Binder design against the DUF1871 domain-containing protein from Spirosoma

Target sequence: MIRLGELRNQIYESIDTLLWEEWDPIAINNIAPRDEYQSYTPQLYSLAINGAAIDEVADALLRIEQEKMGLDGDSQHCRAVAEKIVAVTKKLALG

Starting binder sequence: QRDRLRRRFKRTARFLLRHPNLSEEQAMIAFARYAARELRRERRRRGESGVLTEDDFNFVMDILEEVFPGIDDENREFFEEDLRKLFREQ

In silico complex, binder last:
């Protein structure tokens, strides 16, 4: 049985990894330092553990692309990543 | 018409160029990876193969030359060869 602290850490680390491996909106993974996107992880983690819908998570990703990075944003890609964030959170929460 | 795509790519290129943790060379590599990925996505969305063409390469090269000051006549051929390899691999 996973302790509550370990469950929280696993969800957080899964989201952190998804941002680096799957989201990567400016194609810099393995070029820039590993912490490039880590400042965004707390926001996405908070949405996920509070049961946010896929669309809410996708909108948060899209806003980061547009407002923090100054990009047009890729809503289809953001949704695909958001689906994975929500799915991994549910999988780990169920056990 | 590629005018919207060109504006999008220029914006991303400029963001990468001014990125505090990337050298200009790293920013060029990242932009090339980004552009190739986006062009393949656009082609597949239109029901086409994901195979990039010489026109796609020239489109990206024009933007690189416009945005990145480190490209000049002396080094252009070197970067062009590396970028063509990147385009063919993915």
């Amino acid at each position: 049985m996973i302790r509550l602290g370990e469950l929280r850490n696993q969800i957080y680390e899964s989201i952190d990894t998804l941002l680096w491996e799957e989201w990567d909106p400016i194609a810099i993974n393995n070029i820039a330092p590993r912490d490039e996107y880590q400042s965004y992880t707390p926001q996405l983690y908070s949405l996920a553990i509070n049961g946010a819908a896929i669309d809410e998570v996708a909108d948060a990703l899209l806003r980061i692309e547009q407002e923090k990075m100054g990009l047009d944003g890729d809503s289809q890609h953001c949704r695909a990543v958001a689906e994975k964030i929500v799915a991994v959170t549910k999988k780990l929460a169920l056990g | 018409q590629r005018d919207r795509l060109r504006r999008r790519f220029k914006r991303t290129a400029r963001f990468l160029l001014r990125h505090p943790n990337l050298s200009e060379e790293q920013a060029m590599i990242a932009f090339a990876r980004y552009a190739a990925r986006e062009l393949r996505r656009e082609r597949r969305r239109r029901g086409e193969s994901g195979v990039l063409t010489e026109d796609d390469f020239n489109f990206v090269m024009d933007i690189l030359e416009e945005v990145f000051p480190g490209i000049d006549d002396e080094n252009r051929e070197f970067f062009e060869e590396d970028l063509r390899k990147l385009f063919r691999e993915q």

All structures here were modeled, so every effect on binding should be read as a prediction, not a measurement.

1. The first design carried Arg8Lys, in the binder's first helix, where arginine rested against the target's Asp72. The mutation was predicted to leave binding essentially unchanged, and the starting design was retained. Lysine lay against the same aspartate. Both side chains are long and positively charged, which probably made them interchangeable here.

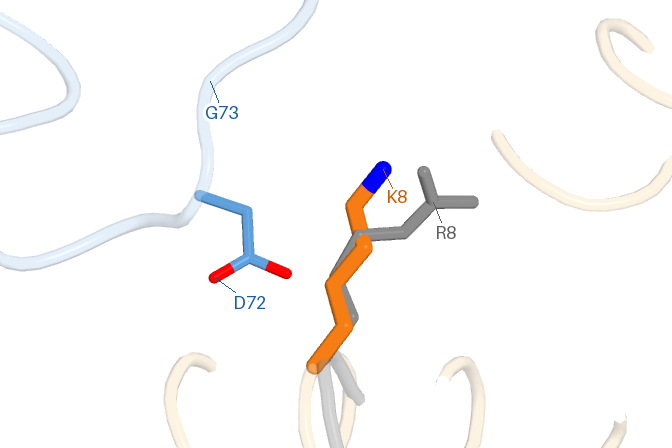
Arg8Lys near the target's Asp72 and Gly73, with the old side chain in gray, the new one in orange and target residues in blue. Each close-up shows one of several predicted models, with close polar atoms joined by dashes; the discussion ignores those that don't recur across predictions.

2. Arg41Tyr, in the second helix, replaced an arginine that formed a salt bridge with the target's Asp74 and leaned on its His77. By the score, this design was far inferior to the starting one. The model could not place the binder with confidence, so no new contacts could be read. Tyrosine has no positive charge, and losing the partner for Asp74 was a likely cause.

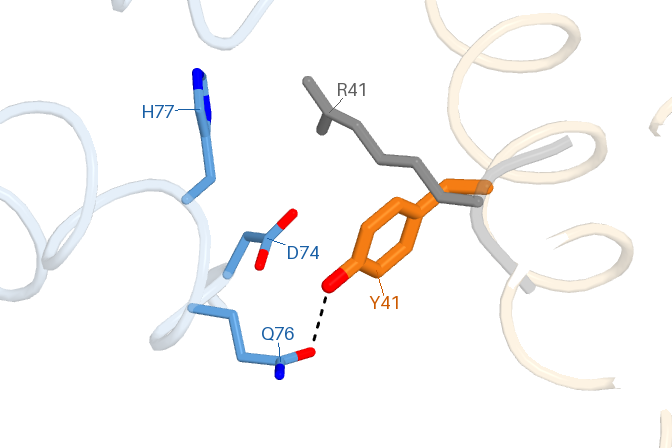
Arg41Tyr with the target's Asp74, Gln76 and His77.

3. Arg37Lys altered the same helix one turn earlier. Arginine there donated a hydrogen bond to the backbone of the target's Asp24 and lay against its Ala27. The exchange was predicted to impair binding severely, and it left the binder's placement uncertain. Since lysine kept the charge, the site seemed to need something more, perhaps the reach and the broad hydrogen-bonding surface of arginine's guanidinium group.

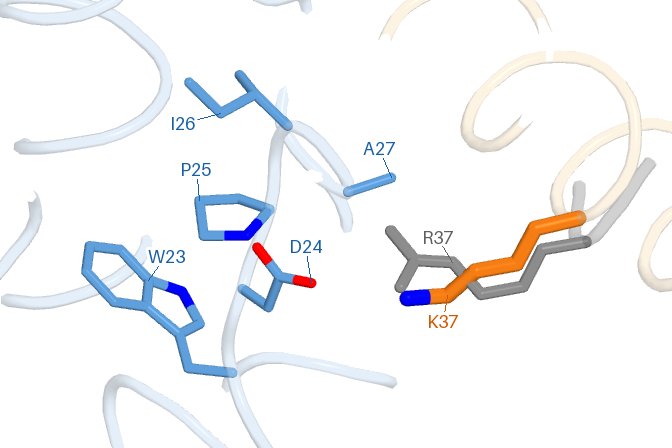
Arg37Lys beside the target's Asp24, Pro25, Ile26 and Ala27.

4. Leu16Val shortened a first-helix side chain that made a nonpolar contact with the target's Ile26. The design was inferior by the score and was set aside. Valine still touched Ile26, and the binder's Leu22 gained a contact with the target's Ile31, so the contacts alone did not explain the decline. Valine may have filled the space less well, and its branching next to the backbone also suits a helix less than leucine does.

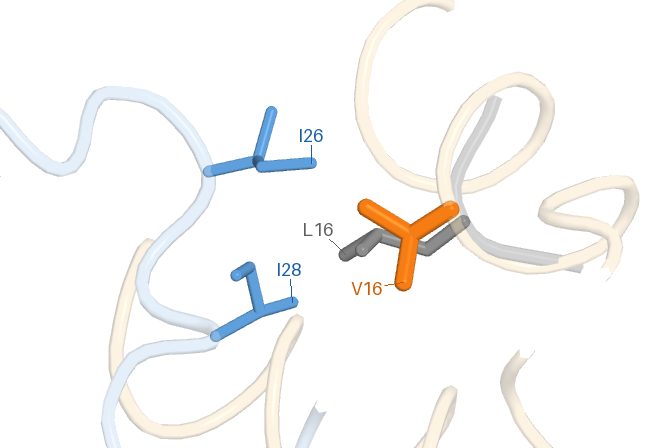
Leu16Val with the target's Ile26 and Ile28.

5. Arg33Asn changed a second-helix residue that was closely engaged with a target loop. The arginine hydrogen-bonded to the backbone of Ala27 and Asn29, made a further hydrogen bond to Asn29, and lay against Ala27 and Ile31. This mutation was predicted to impair binding. No reliable binding arrangement emerged. Asparagine can form hydrogen bonds too, but it was probably too short to reach the same partners.

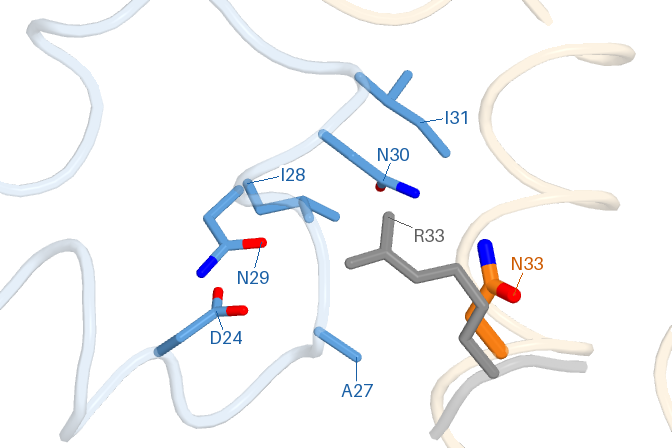
Arg33Asn alongside the target's Ala27, Asn29 and Ile31.

6. Tyr34Ile involved the next residue of the binder, which only grazed the target's Pro25, Ile26 and Ala27. The result was far inferior by the score, and the model no longer settled on a trustworthy complex. Such light contacts did little to explain so large an effect. The tyrosine may have supported neighboring side chains or the binder's own fold in a way isoleucine could not.

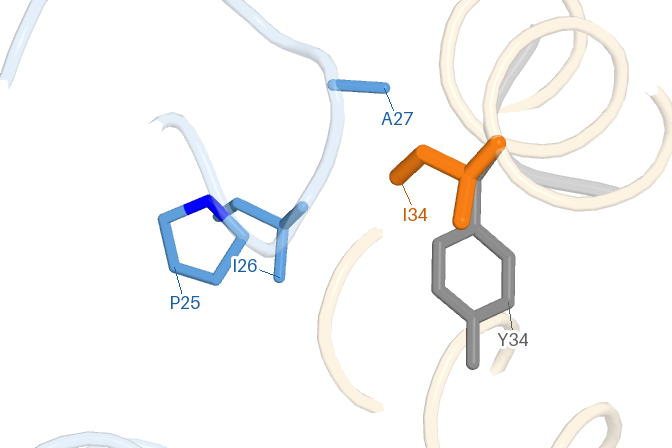
Tyr34Ile, with the variant laid onto the earlier design's pose, near the target's Pro25, Ile26 and Ala27.

7. Arg37Tyr returned to the arginine that bonded to the backbone of the target's Asp24 and rested on its Ala27. A severe impairment of binding was predicted, and the starting design remained the best design so far. The variant's position on the target was unresolved. Tyrosine offered bulk and a hydroxyl group where lysine had offered charge, but apparently neither could stand in for the guanidinium group.

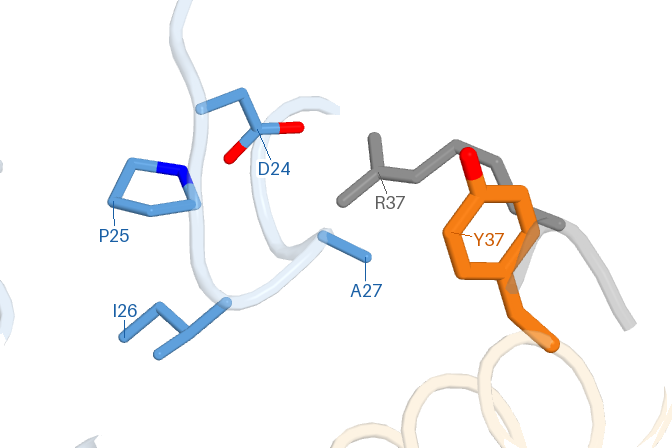
Arg37Tyr with the target's Asp24, Pro25, Ile26 and Ala27.

8. Arg33Trp put a large aromatic side chain in place of the arginine that hydrogen-bonded to the target's Ala27 and Asn29 and touched its Ile31. By the score it was far inferior, with no dependable docking geometry. Taken with the asparagine result, this suggested that size alone was not enough. The loop appeared to favor a long, flexible side chain ending in several hydrogen-bond donors.

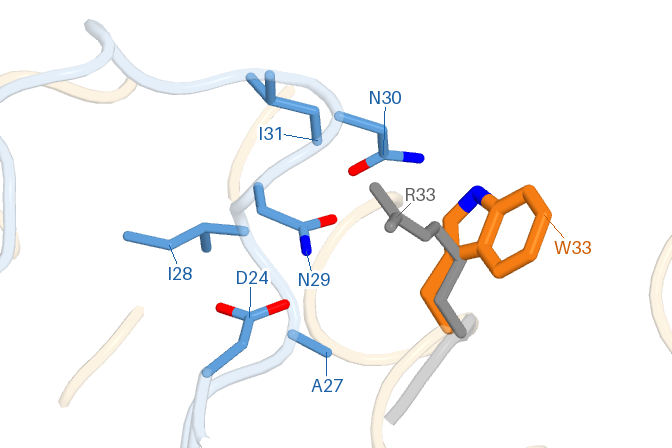
Arg33Trp next to the target's Ala27, Asn29 and Ile31.

9. Asn21Arg lay in the loop between the binder's first two helices, where asparagine made only glancing contact with the target's Pro33 and Glu36. The mutation was predicted to improve binding, and this became the best design so far. Arginine settled against Pro33 and formed salt bridges with the target's Asp35 and Glu36, although the binder's Arg33 gave up one of its hydrogen bonds to Asn29. The gain probably came from extending a positive charge into an acidic patch that the short, neutral asparagine had hardly used.

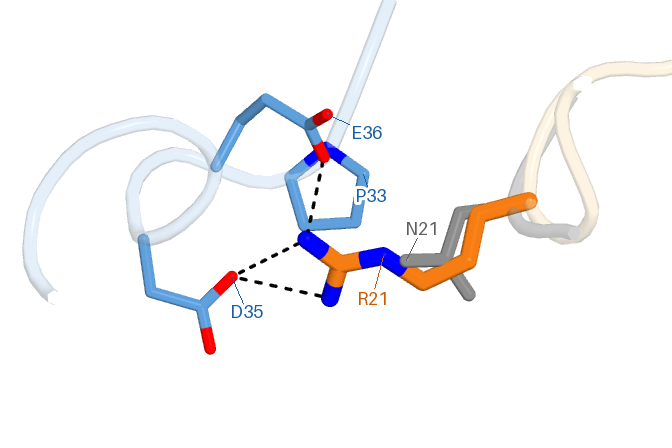
Asn21Arg with the target's Pro33, Asp35 and Glu36.

10. Arg37Leu was made on the design carrying Arg21. In that complex, Arg37 formed a salt bridge with the target's Asp24 as well as the backbone hydrogen bond and the contact with Ala27. Leucine was predicted to impair binding greatly. The binder could not be positioned reliably, as with lysine and tyrosine. A purely nonpolar side chain could supply neither polar interaction, which strengthened the inference that this site called specifically for arginine.

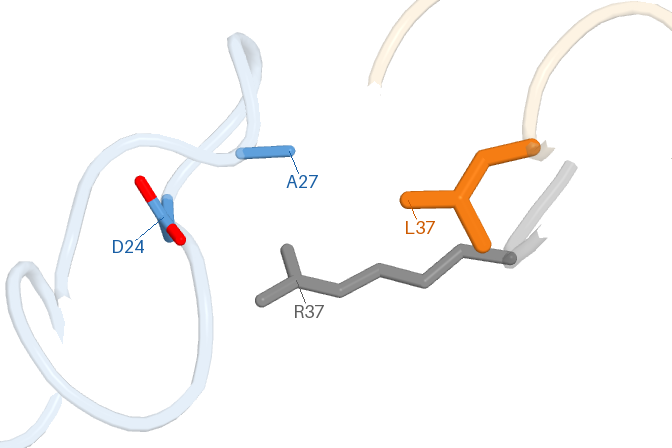
Arg37Leu near the target's Asp24 and Ala27.

11. The next design combined Arg8Lys + Ala30Tyr. The binder's Arg8 rested on the target's Asp72, while its Ala30, in the second helix, just brushed the target's Ile26, Ala27, Ile28 and Ile31. The pair was far inferior by the score to the best design so far, and gave no credible complex. Arg8Lys alone had been neutral in the starting design, so suspicion fell on Ala30Tyr, although it was not tested singly. A bulky ring so near the target loop may simply not have fitted.

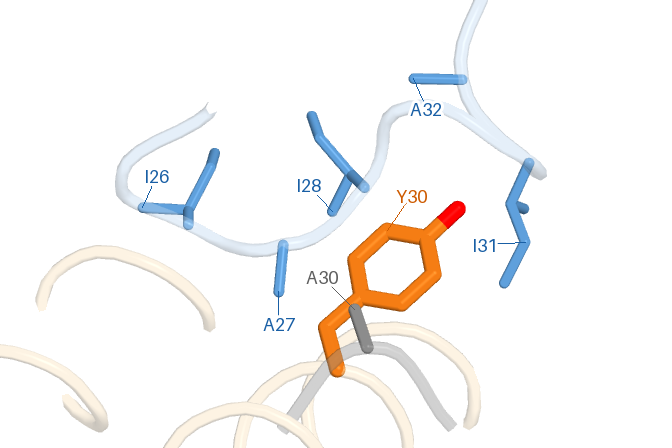
Ala30Tyr among the target's Ile26, Ala27, Ile28, Ile31 and Ala32.

12. Arg8Lys was then made alone on the design carrying Arg21, again replacing the arginine that lay against the target's Asp72. The two designs were about level by the score, and the mutation was not kept. Lysine preserved that contact, while the binder's Arg37 lost its hydrogen bond to the backbone of the target's Asp24, at no evident cost. This tolerance further implicated Ala30Tyr in the preceding result.

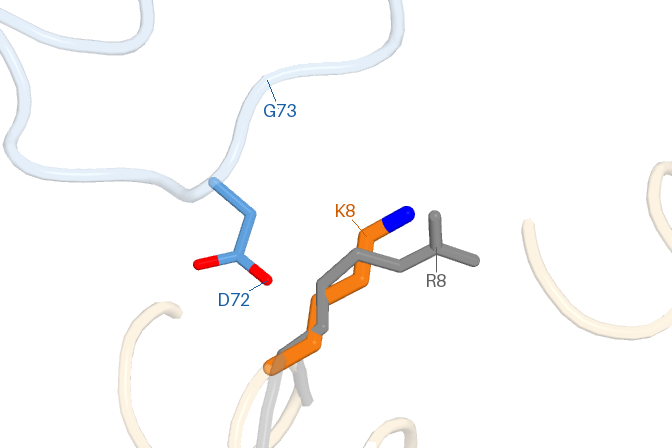
Arg8Lys beside the target's Asp72 and Gly73.

13. Arg11Lys changed a first-helix arginine that formed a salt bridge with the target's Asp72. The design was superior by the score and became the best design so far, now carrying Arg21 and Lys11. Lysine kept the salt bridge and also nestled against Asp72, and the binder's Leu22 picked up a contact with the target's Ile31. The slimmer side chain may have allowed a closer fit while retaining the charge. The Leu22 contact was a less convincing explanation, since it had also appeared with Leu16Val.

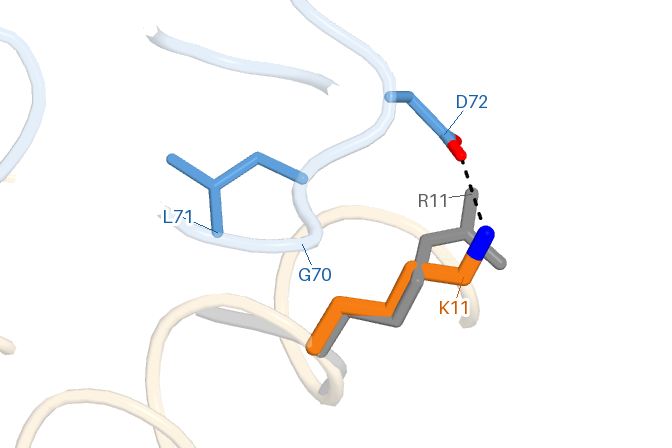
Arg11Lys with the target's Gly70, Leu71 and Asp72.

14. Phe15Tyr + His19Gln altered the first helix and the loop after it. The binder's Phe15 lay against the target's Ile26 and Met69, and its His19 touched and hydrogen-bonded to the target's Glu36. Together the mutations were predicted to improve binding, and both were carried forward. Tyrosine kept the contacts with Ile26 and Met69, glutamine had no consistent target partner, and the binder's Thr12 gained a contact with Ile26. The first helix may have sat better on this nonpolar patch, while Arg21 may have made the histidine's bond to Glu36 dispensable. Neither mutation was tested alone, so the credit could not be divided.

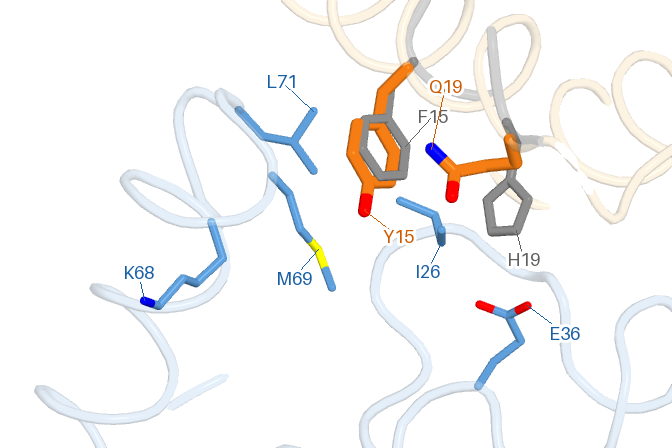
Phe15Tyr + His19Gln with the target's Ile26, Glu36, Lys68, Met69 and Leu71.

15. Tyr34Met replaced a second-helix tyrosine that, in the best design so far, rested against the target's Ile26. The prediction was that it would impair binding sharply. The model offered no convincing placement for the binder. Both branched isoleucine and flexible methionine had now fared badly here, so nonpolar character alone seemed insufficient. The flat ring, its hydroxyl group or both were probably needed.

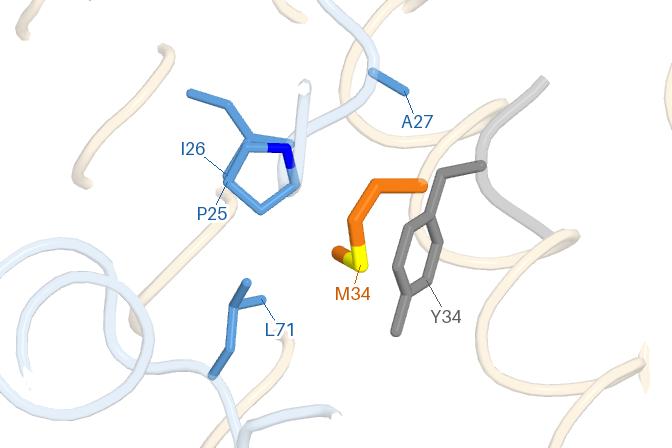
Tyr34Met near the target's Pro25, Ile26, Ala27 and Leu71.

16. Arg8Lys + Arg33Asn brought together two mutations previously made singly. The binder's Arg8 touched the target's Asp72, and its Arg33 bonded to the backbone of the target's Ala27 and Asn29 while lying against Ala27 and Ile31. This design was far inferior by the score. Lys8 kept its contact and added a salt bridge to Asp74, but Asn33 only skimmed Ala27, Asn30 and Ile31. Elsewhere, the binder's Lys11 and Tyr15 gained contacts with the target's Leu71, and its Tyr34 with Ala27. However, Leu22 lost Ile31, and Arg41 lost both its salt bridge to Asp74 and a hydrogen bond to His77. The earlier single mutations pointed to Arg33Asn as the main cause, and the new contacts evidently did not compensate.

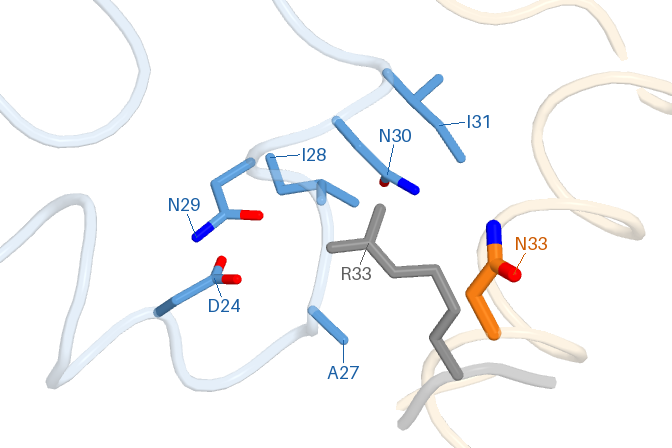
Arg33Asn with the target's Ala27, Asn29, Asn30 and Ile31.

17. Lys10Arg + Phe59Leu changed residues in the binder's first and third helices, neither of which had a persistent contact with the target. No appreciable change in binding was predicted, and the pair was not kept. The new side chains likewise made no lasting target contact, which probably explained the indifference, although the binder's Thr12 lost its contact with the target's Ile26.

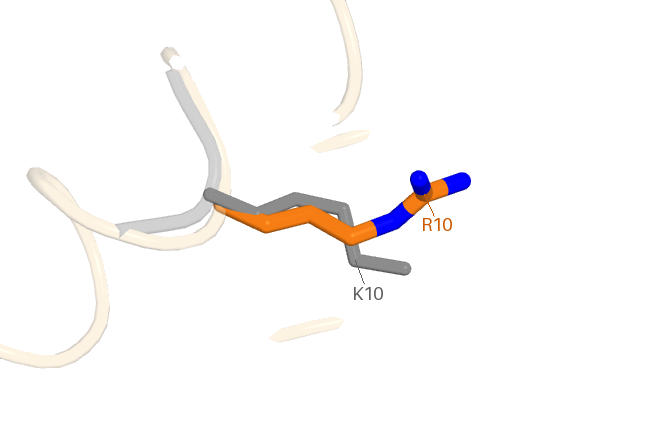
Lys10Arg, with no target residue close enough to be drawn.

The best design overall was design 14, which carried Arg11Lys + Phe15Tyr + His19Gln + Asn21Arg. It was far superior to the starting design by the score, and its interface was predicted with confidence.

Final binder sequence: QRDRLRRRFKKTARYLLRQPRLSEEQAMIAFARYAARELRRERRRRGESGVLTEDDFNFVMDILEEVFPGIDDENREFFEEDLRKLFREQ

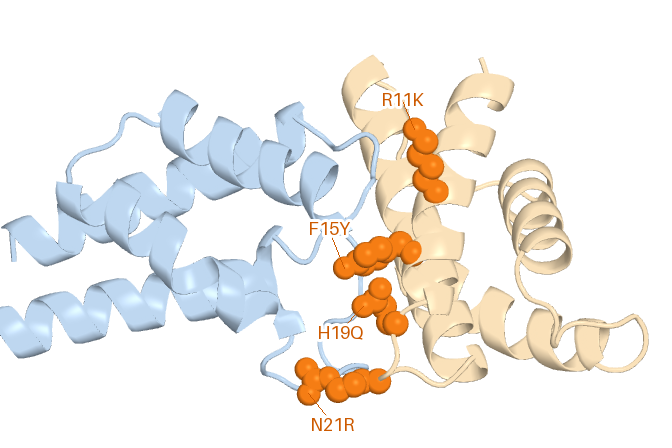
The whole final complex, with the target in pale blue, the binder in pale orange and the side chains that differ from the start as orange spheres.

The predictions favored a binder that covered the nonpolar parts of the target's loops and met the surrounding acidic residues with long, positive side chains. The second helix was especially sensitive. It needed Arg33 for the backbone of the target's Ala27 and Asn29, Arg37 for Asp24, Arg41 for Asp74 and His77, and Tyr34 against Ile26. Its Arg45 also reached the target's Asp74 and Gln76, but was never varied.

Along the first helix and the following loop, the predictions favored an aromatic residue at binder position 15 against the target's Ile26 and Met69, leucine over valine at 16, and arginine at 21 for Asp35 and Glu36. Facing the target's Asp72, lysine was preferred at position 11, while either lysine or arginine served at 8. The binder's Leu22, Gln26 and Ile29 covered the target's Ile31, though these too went untested.

The changes to avoid, by these predictions, were replacing the arginines at binder positions 33, 37 and 41, even with lysine in the case of 37, exchanging Tyr34 for a nonaromatic side chain, and probably adding bulk at position 30.